User: A tryptophan sits in a loop of my target, a TlpA family protein disulfide reductase from Chitinophagaceae, and I have a nanobody design for the surface around it.

The target sequence: MKQLLFAGLLLLAANTLVQAQPKKGEQAPDISIPNAQGKTVKLSSLKGKVVLIDFWASWCGPCRKAMPGLRTNYAAFKAKGFEIYGVSLDENKNAWKKAVAADQITWIQVNEPGGWESHTARAWNIEQLPSAFLLDKQGKIVATDPTEAQLKALLQTMLP

The starting nanobody: EVQLVESGGGLVKPGGSLRLSCAASGFDLGGYAMAWFRQAPGKEREFVSKIIGPDKKYYADSVKGRFTISRDNAKNSLYLQMNSLRAEDTAVYYCARLKGLRSNTADIWGQGTLVTVSS

Predicted starting complex, target first:
């Protein structure tokens, strides 16, 4: 006797939630956008390093005030395998470049059109600036929005 | 200390114009999403307009085309130009700093300035 089993394999692709911000423990989505010279710099190209992704903008006062602490940690840990992947939400590229110079930013800087409505800002669900994500050497998110002291402590542990 | 101080409210006839100002102190307003809210007598406080960065401006449908938000970072000030005023625009107007770029929730409020639109 054959019974017809309707095993309903419900492949529901309907997401009523727009997007979730990448979370601690997840593999970071890749970012593939140009630097100030128009050369694409992929986030995935930094695997093997501990990476801080720093979403910021030149017009963001708290972002600008955080730059001295980022410079201190970058100087201390770059040679040990630390990189900062700065993602600017500036729509005015001249304002972006001027702020990079004024704040003495020497790490990777990338920017794409659309500012906070850019593909990357929407895909990462950036709700405030600054927003930061610390990645291990395999590109897994290990912290979000660390303070300067928390970042230092994590880098000391991850890059002995 | 962080403060927002509104000014420019007053009595105006229907069809008239007013310009509200908001002076910020204790922070650089250009680094934040900034907004105007209003509260009419007997009603809940409602969103009027916000500005993000130098040029991204948003308006409630009820004021779109009549009100213009702007900022002057050198004066650390936020403005609301209100044209073609109607009786239903009568409210206390509040300057606000928003918690985030996509949020209409404030973390800092001014004390408000009264706008009365009456014949």
């Amino acid at each position: 006797m054959k019974q017809l089993l309707f095993a309903g394999l419900l492949l529901l692709a309907a997401n009523t939630l727009v997007q979730a911000q990448p979370k601690k423990g997840e593999q970071a989505p890749d970012i593939s956008i140009p630097n100030a010279q128009g050369k694409t710099v992929k986030l995935s190209s930094l695997k093997g390093k501990v990476v801080l992704i720093d979403f910021w903008a030149s017009w963001c006062g708290p972002c600008r005030k955080a730059m001295p602490g980022l410079r201190t940690n970058y100087a201390a840990f770059k040679a040990k395998g630390f990189e900062i992947y700065g993602v600017s939400l500036d729509e005015n590229k001249n304002a972006w470049k001027k702020a990079v110079a004024a704040d003495q930013i020497t790490w990777i800087q990338v920017n794409e059109p659309g500012g906070w409505e850019s593909h990357t800002a929407r895909a990462w669900n950036i709700e405030q600036l600054p927003s930061a994500f610390l990645l291990d050497k395999q590109g897994k998110i290990v912290a979000t929005d660390p303070t300067e002291a928390q970042l230092k402590a994590l880098l000391q542990t991850m890059l002995p | 200390e962080v403060q927002l101080v509104e000014s420019g409210g007053g009595l105006v006839k229907p069809g008239g114009s007013l310009r509200l100002s908001c002076a910020a102190s204790g922070f650089d307003l250009g680094g934040y999403a900034m907004a105007w809210f209003r509260q009419a007598p007997g009603k809940e406080r409602e969103f009027v307009s916000k500005i993000i960065g130098p040029d991204k401006k948003y308006y409630a449908d009820s004021v779109k085309g009549r009100f213009t938000i702007s900022r002057d970072n050198a004066k650390n000030s936020l403005y609301l130009q209100m044209n073609s005023l109607r009786a239903e625009d009568t409210a206390v107007y509040y300057c606000a700093r928003l918690k985030g770029l996509r949020s209409n929730t404030a973390d800092i409020w001014g004390q408000g300035t009264l706008v009365t639109v009456s014949s």

How do they meet?

Model: The structures here are predicted, and every effect on binding is judged by computation rather than measured. With each chain numbered sequentially, not by an antibody scheme, that tryptophan is target W116. Binder I52 in CDR2 rests against it, as do L101 and R102 in CDR3. Binder P54 touches target W59, while binder K56 and R102 form salt bridges with target E91 and E127, respectively.

User: Should I52V/L101Y be considered a downgrade from the start?

Model: No, it is a predicted upgrade and becomes the baseline. Binder V52 touches target W116 as isoleucine does. Y101 keeps leucine's contacts with target W116, E127 and Q128, including the backbone pairing with E127, and also reaches L129, hydrogen bonding to its backbone. The larger ring may fill this space better, but neither change is tested alone.

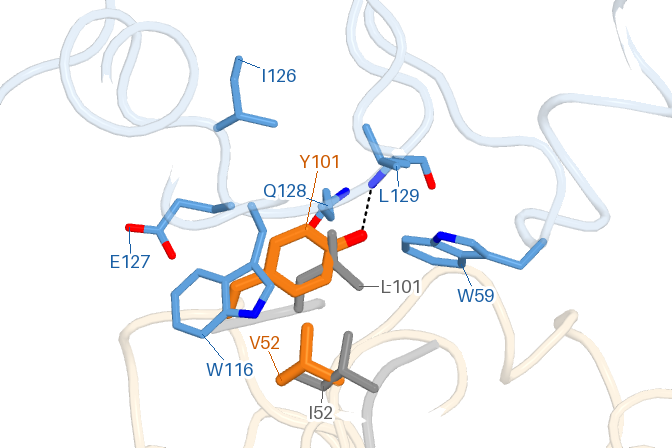
I52V/L101Y is shown with old side chains in gray, new ones in orange and target residues, including W116, E127 and L129, in blue. Throughout, dashed lines are the polar contacts of just the one model drawn; only those that persist from model to model count as bonds in the text.

User: True or false: R102V and the baseline bind about equally.

Model: False; predicted binding is far worse. Binder R102 hydrogen bonds to the target backbone at W116 and I126 and lies along W116, R122 and E127. With valine, no reliable complex emerges. A short, nonpolar side chain presumably cannot replace arginine's reach and hydrogen bond donors.

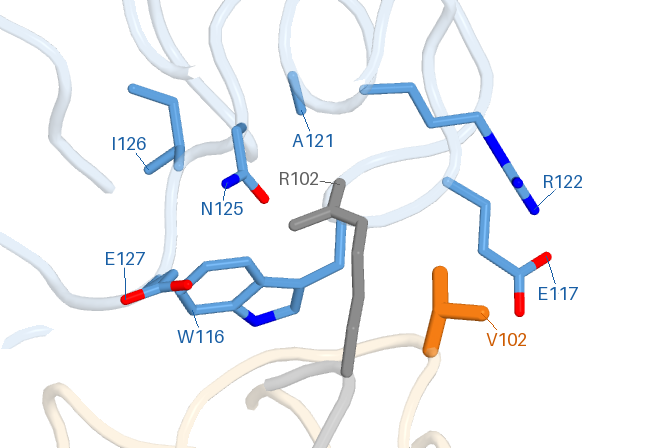
R102V is shown with target W116, R122, I126 and E127.

User: Is P54A an upgrade or a downgrade?

Model: Neither; it is a sideways move in the predictions, so P54 stays. Either residue at this CDR2 position touches target W59, suggesting that the contact does not need proline's ring. Binder Y58 loses its packing against target W116, at little apparent cost.

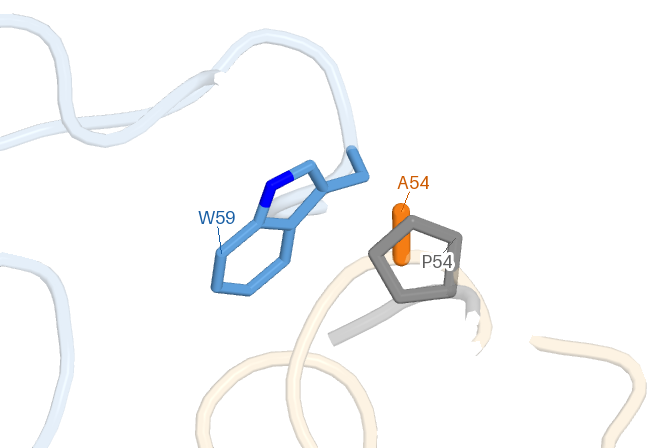
P54A is shown with target W59.

User: Would G31A count as a downgrade?

Model: No, it is a computed upgrade and is carried forward. In CDR1, glycine only grazes target C60, P62, Q128 and L129. Alanine rests against P62, and its backbone hydrogen bonds to Q128, so the added methyl may help seat the loop. Elsewhere, binder R102 trades its bond to the target I126 backbone for one to N125, and binder D28 loses a salt bridge with target K65.

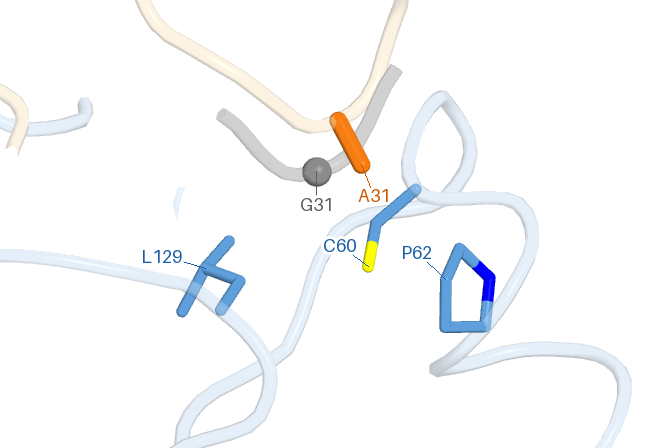
G31A is shown with target C60, P62 and L129.

User: Suppose I claim that D28A binds about as well as the baseline. Is that true?

Model: No, it is predicted to bind far worse. Binder D28, in CDR1, leans on target P62, and with alanine the nanobody has no dependable placement. That modest contact does not explain so large a loss.

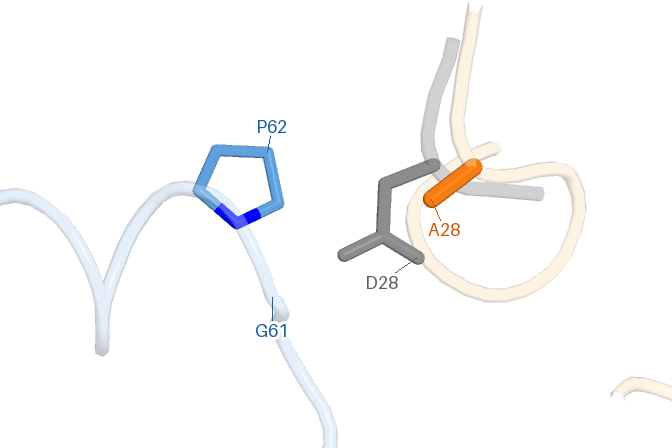
D28A is shown with target G61 and P62.

User: Which way does G30A/G100I move binding?

Model: Far down, according to the prediction. Binder G30 in CDR1 just brushes target W59, and G100 in CDR3 skims E127 and Q128. Replacing both leaves no convincing bound arrangement. Glycine allows close approaches and unusual backbone bends, which either loop might need, but this trial cannot separate the changes.

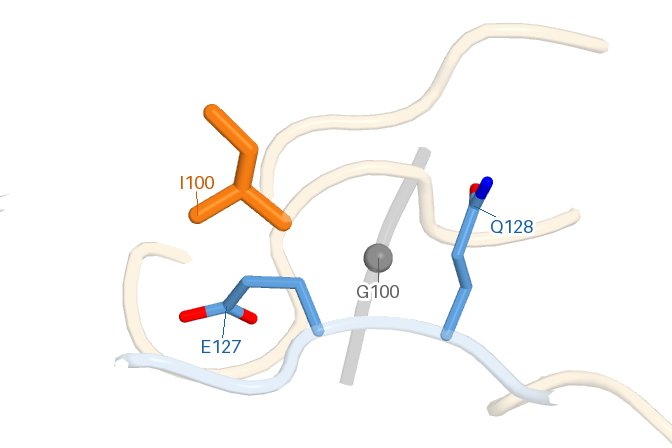
G100I is shown with target E127 and Q128.

User: Should I regard Y101D as a downgrade?

Model: Yes, a large predicted downgrade. Binder Y101 spreads across target W116, E127, Q128 and L129, whereas aspartate yields no trustworthy complex. Losing the ring's broad surface and bringing a negative charge near E127 are both plausible causes.

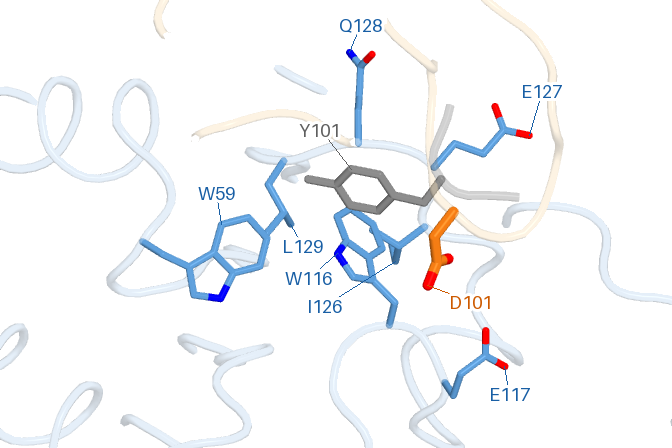
Y101D is shown with target W116, E127, Q128 and L129.

User: Y58R binds about as well as the baseline: true or false?

Model: False; it is expected to bind far worse. Binder Y58, in CDR2, lies against target W116 and hydrogen bonds to E117. Arginine could in principle pair with that glutamate, yet the variant cannot be placed with confidence. The shape of the tyrosine may matter more here than complementary charge.

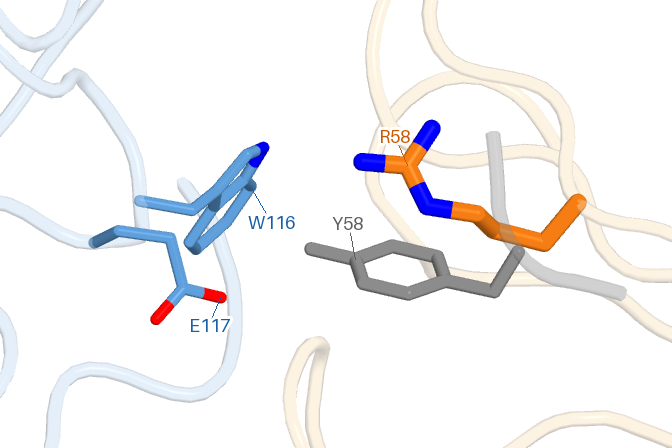
Y58R is shown with target W116 and E117.

User: Is Y101K a step up or down?

Model: A long step down in modelled binding. The tyrosine's contacts with target W116 and E127 through L129 give way to an uncertain arrangement, although lysine's charge complements E127. Since both charges fare badly at binder position 101, this spot probably favors a bulky, uncharged side chain.

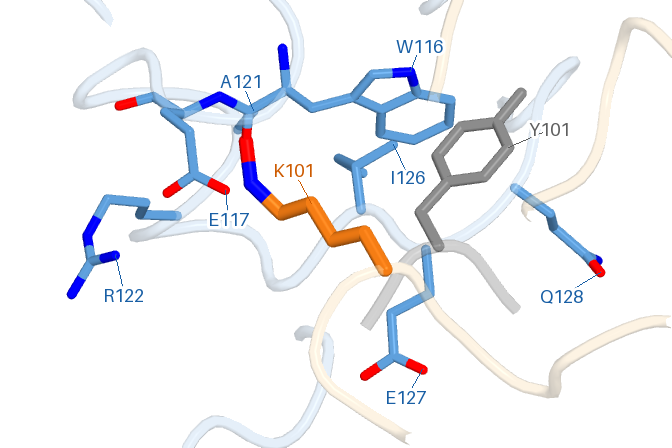
Y101K is shown with target W116, E127 and Q128.

User: Does P54L/R102H amount to a downgrade?

Model: Yes, a severe one in the predictions. In the baseline, binder P54 touches target W59, while R102 hydrogen bonds to target N125 and the backbones of W116 and A121. The variant has no reliable binding position. Histidine may be too short to replace arginine, which would fit R102V, but leucine could also contribute.

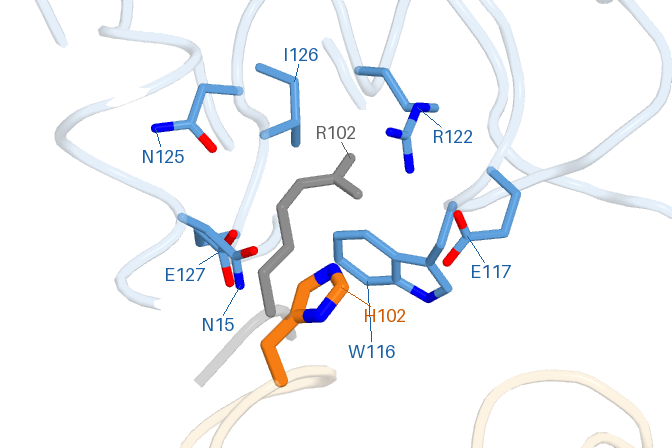
R102H is shown with target W116, R122, N125 and E127.

User: Is it true that V52I/Y58F roughly matches the baseline?

Model: No, its computed binding is far worse. Binder V52 and Y58 both touch target W116, and no credible complex remains after the changes. Phenylalanine lacks the hydroxyl for bonding to target E117, a reasonable suspect given that isoleucine is present in the starting design. Still, neither change is isolated.

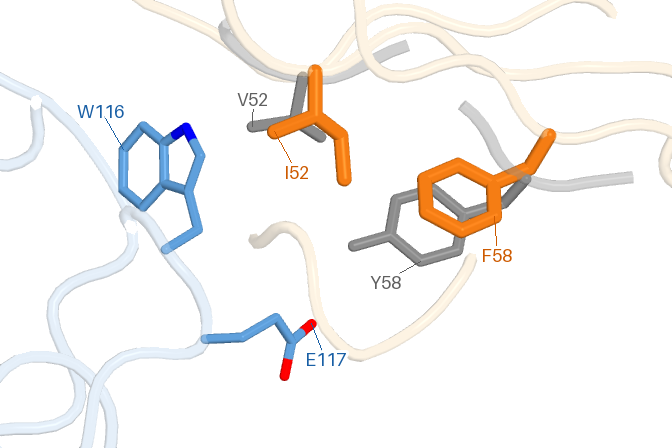
V52I/Y58F is shown with target W116 and E117.

User: For binding, is K56H an upgrade or a downgrade?

Model: A predicted upgrade, and H56 joins the baseline. In CDR2, lysine forms a salt bridge with target E91 and touches W116. Histidine hydrogen bonds to E91 and fits against E91, W116 and E117, so the ring's wider contact may outweigh the lost charge pair. Binder R102 also regains its bond to the target I126 backbone.

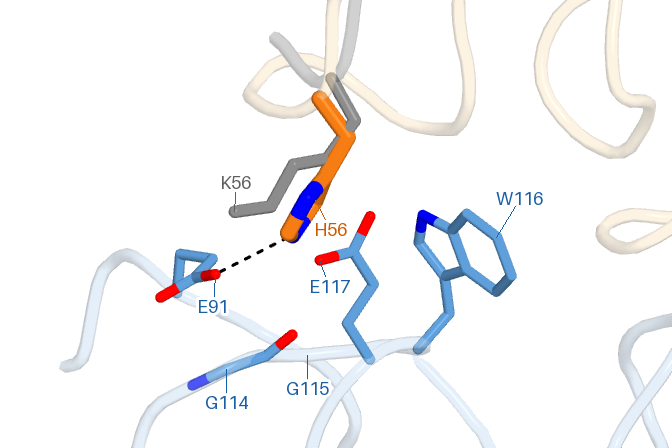
K56H is shown with target E91, W116 and E117.

User: Should D28L be considered a step backward?

Model: Yes, it is a modelled downgrade. In this baseline, binder D28 hydrogen bonds to the backbone of target G61 and touches P62. Leucine only rests against G61. Aspartate often accepts hydrogen bonds from exposed backbone at the start of a helix, which may be its advantage here.

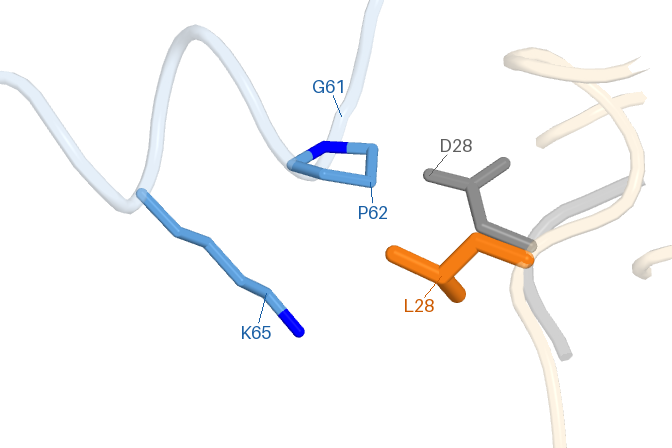
D28L is shown with target G61, P62 and K65.

User: Claim: Y101F and the baseline bind about equally. True or false?

Model: True, as predicted, and the baseline keeps Y101. Phenylalanine preserves the contacts with target W116, E127, Q128 and L129, and the backbone pairing with E127. The hydrogen bond to L129 disappears, as do the links from binder A31 and Y32 to target Q128. The ring therefore seems to matter more than its hydroxyl.

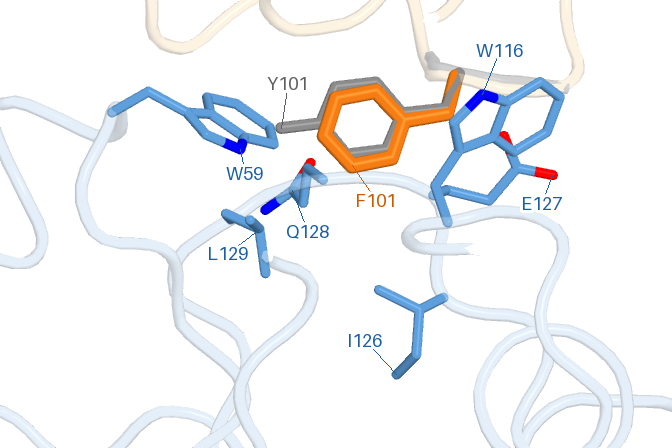
Y101F is shown with target W116, E127, Q128 and L129.

User: Does S103Y help or hurt?

Model: It hurts predicted binding greatly. Binder S103, in CDR3, makes only glancing contact with target E127, yet tyrosine leaves the complex unresolved. The contacts do not say why, though the added bulk might disturb the loop carrying Y101 and R102.

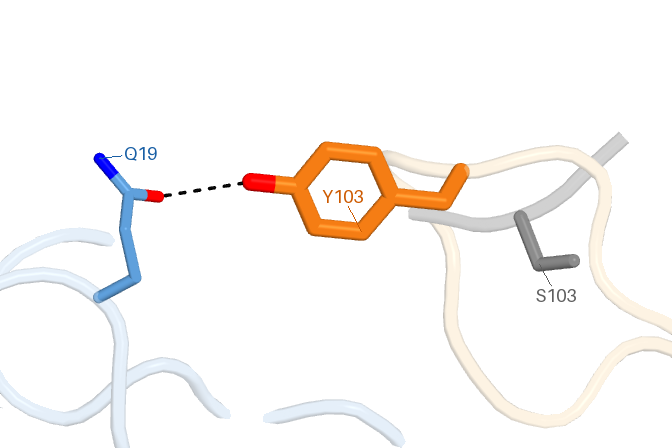
S103Y is shown with target Q19.

User: Would you call G100Q a downgrade?

Model: Yes, a large computed one. Glutamine presses against target E127, where glycine only skims E127 and Q128, but binder A31 and Y32 lose their contacts with Q128. Y101F loses those too at little cost, so they are not a full explanation. Together with G30A/G100I, this suggests that position 100 needs glycine's small size or flexibility.

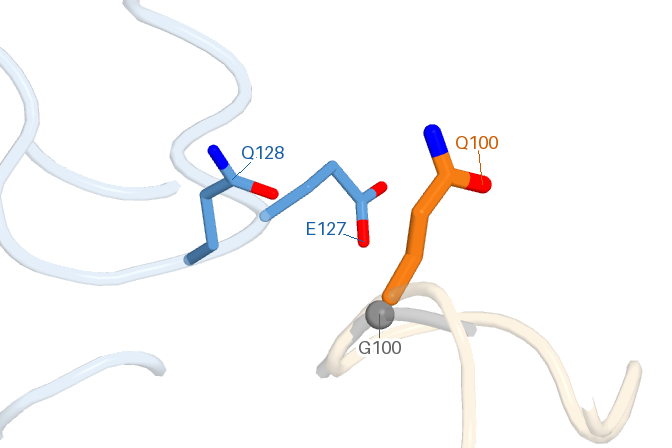
G100Q is shown with target E127 and Q128.

User: True or false: D28H is about level with the baseline.

Model: False; it is predicted to bind far worse. Histidine still touches target P62 but lacks aspartate's bond to the G61 backbone. Binder A31 and Y32 also lose their contacts with target Q128, and R102 its bond to the I126 backbone. Alanine, leucine and histidine all fall short, pointing to a preference for a small, negatively charged side chain.

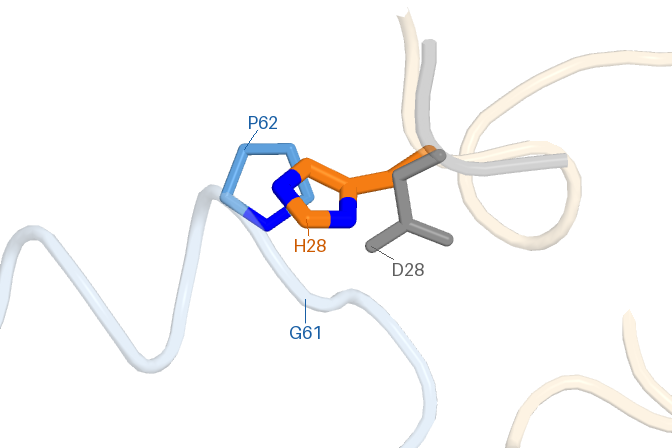
D28H is shown with target G61 and P62.

User: Is G30S an upgrade or a downgrade?

Model: An upgrade in predicted binding, and it becomes the baseline. Binder G30 hardly reaches target W59, whereas serine hydrogen bonds to the backbone of G61. A small polar residue appears to suit this helix edge, and glycine is evidently not required here.

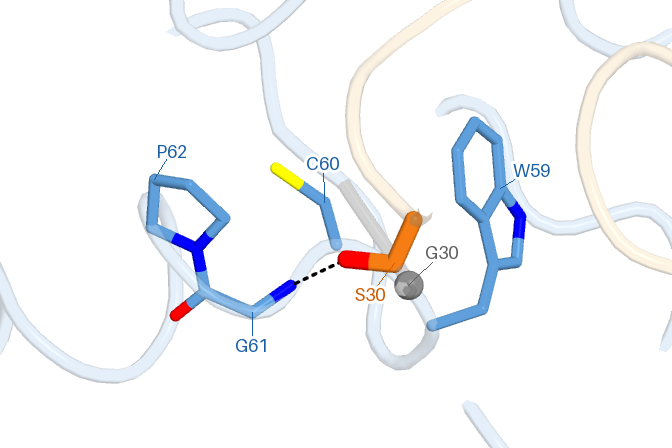
G30S is shown with target W59, C60, G61 and P62.

User: Which design is best overall?

Model: The one carrying G30S/G31A/I52V/K56H/L101Y. Its predicted binding is far better than the starting design's, and its interface is modelled with confidence.

Its sequence: EVQLVESGGGLVKPGGSLRLSCAASGFDLSAYAMAWFRQAPGKEREFVSKIVGPDHKYYADSVKGRFTISRDNAKNSLYLQMNSLRAEDTAVYYCARLKGYRSNTADIWGQGTLVTVSS

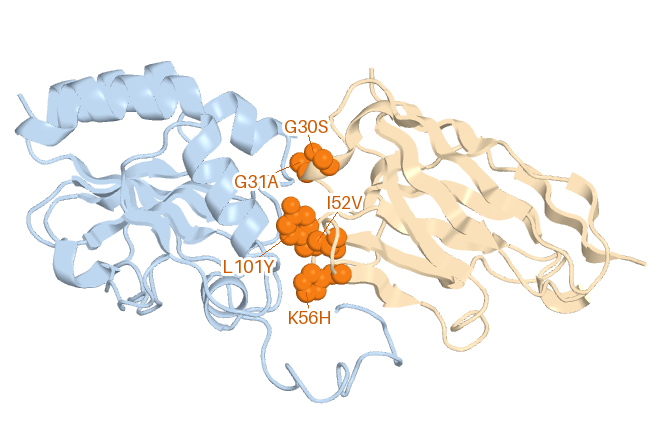
The whole final complex is shown with the target in pale blue, the binder in pale orange and side chains that differ from the start as orange spheres.

User: What does this target want from a binder?

Model: The predictions favor surrounding target W116 with binder V52, H56, Y58, Y101 and R102. In CDR3, they favor tyrosine or phenylalanine at 101, lying along target E127 through L129, and arginine at 102, with the reach to hydrogen bond to the target backbone. In CDR2, they favor histidine at 56 beside target E91 and tyrosine at 58 beside E117, while either proline or alanine at 54 serves against W59.

Near target G61 and P62, they favor small CDR1 residues: aspartate at 28, serine at 30 and alanine at 31. Aspartate's role remains uncertain, since in the final complex it touches P62 while S30 makes the bond to G61.

They disfavor charge at binder position 101, a shorter side chain at 102, arginine at 58, the tested replacements for D28, and bulk at G100 or S103. A residue with little target contact is not necessarily free to grow.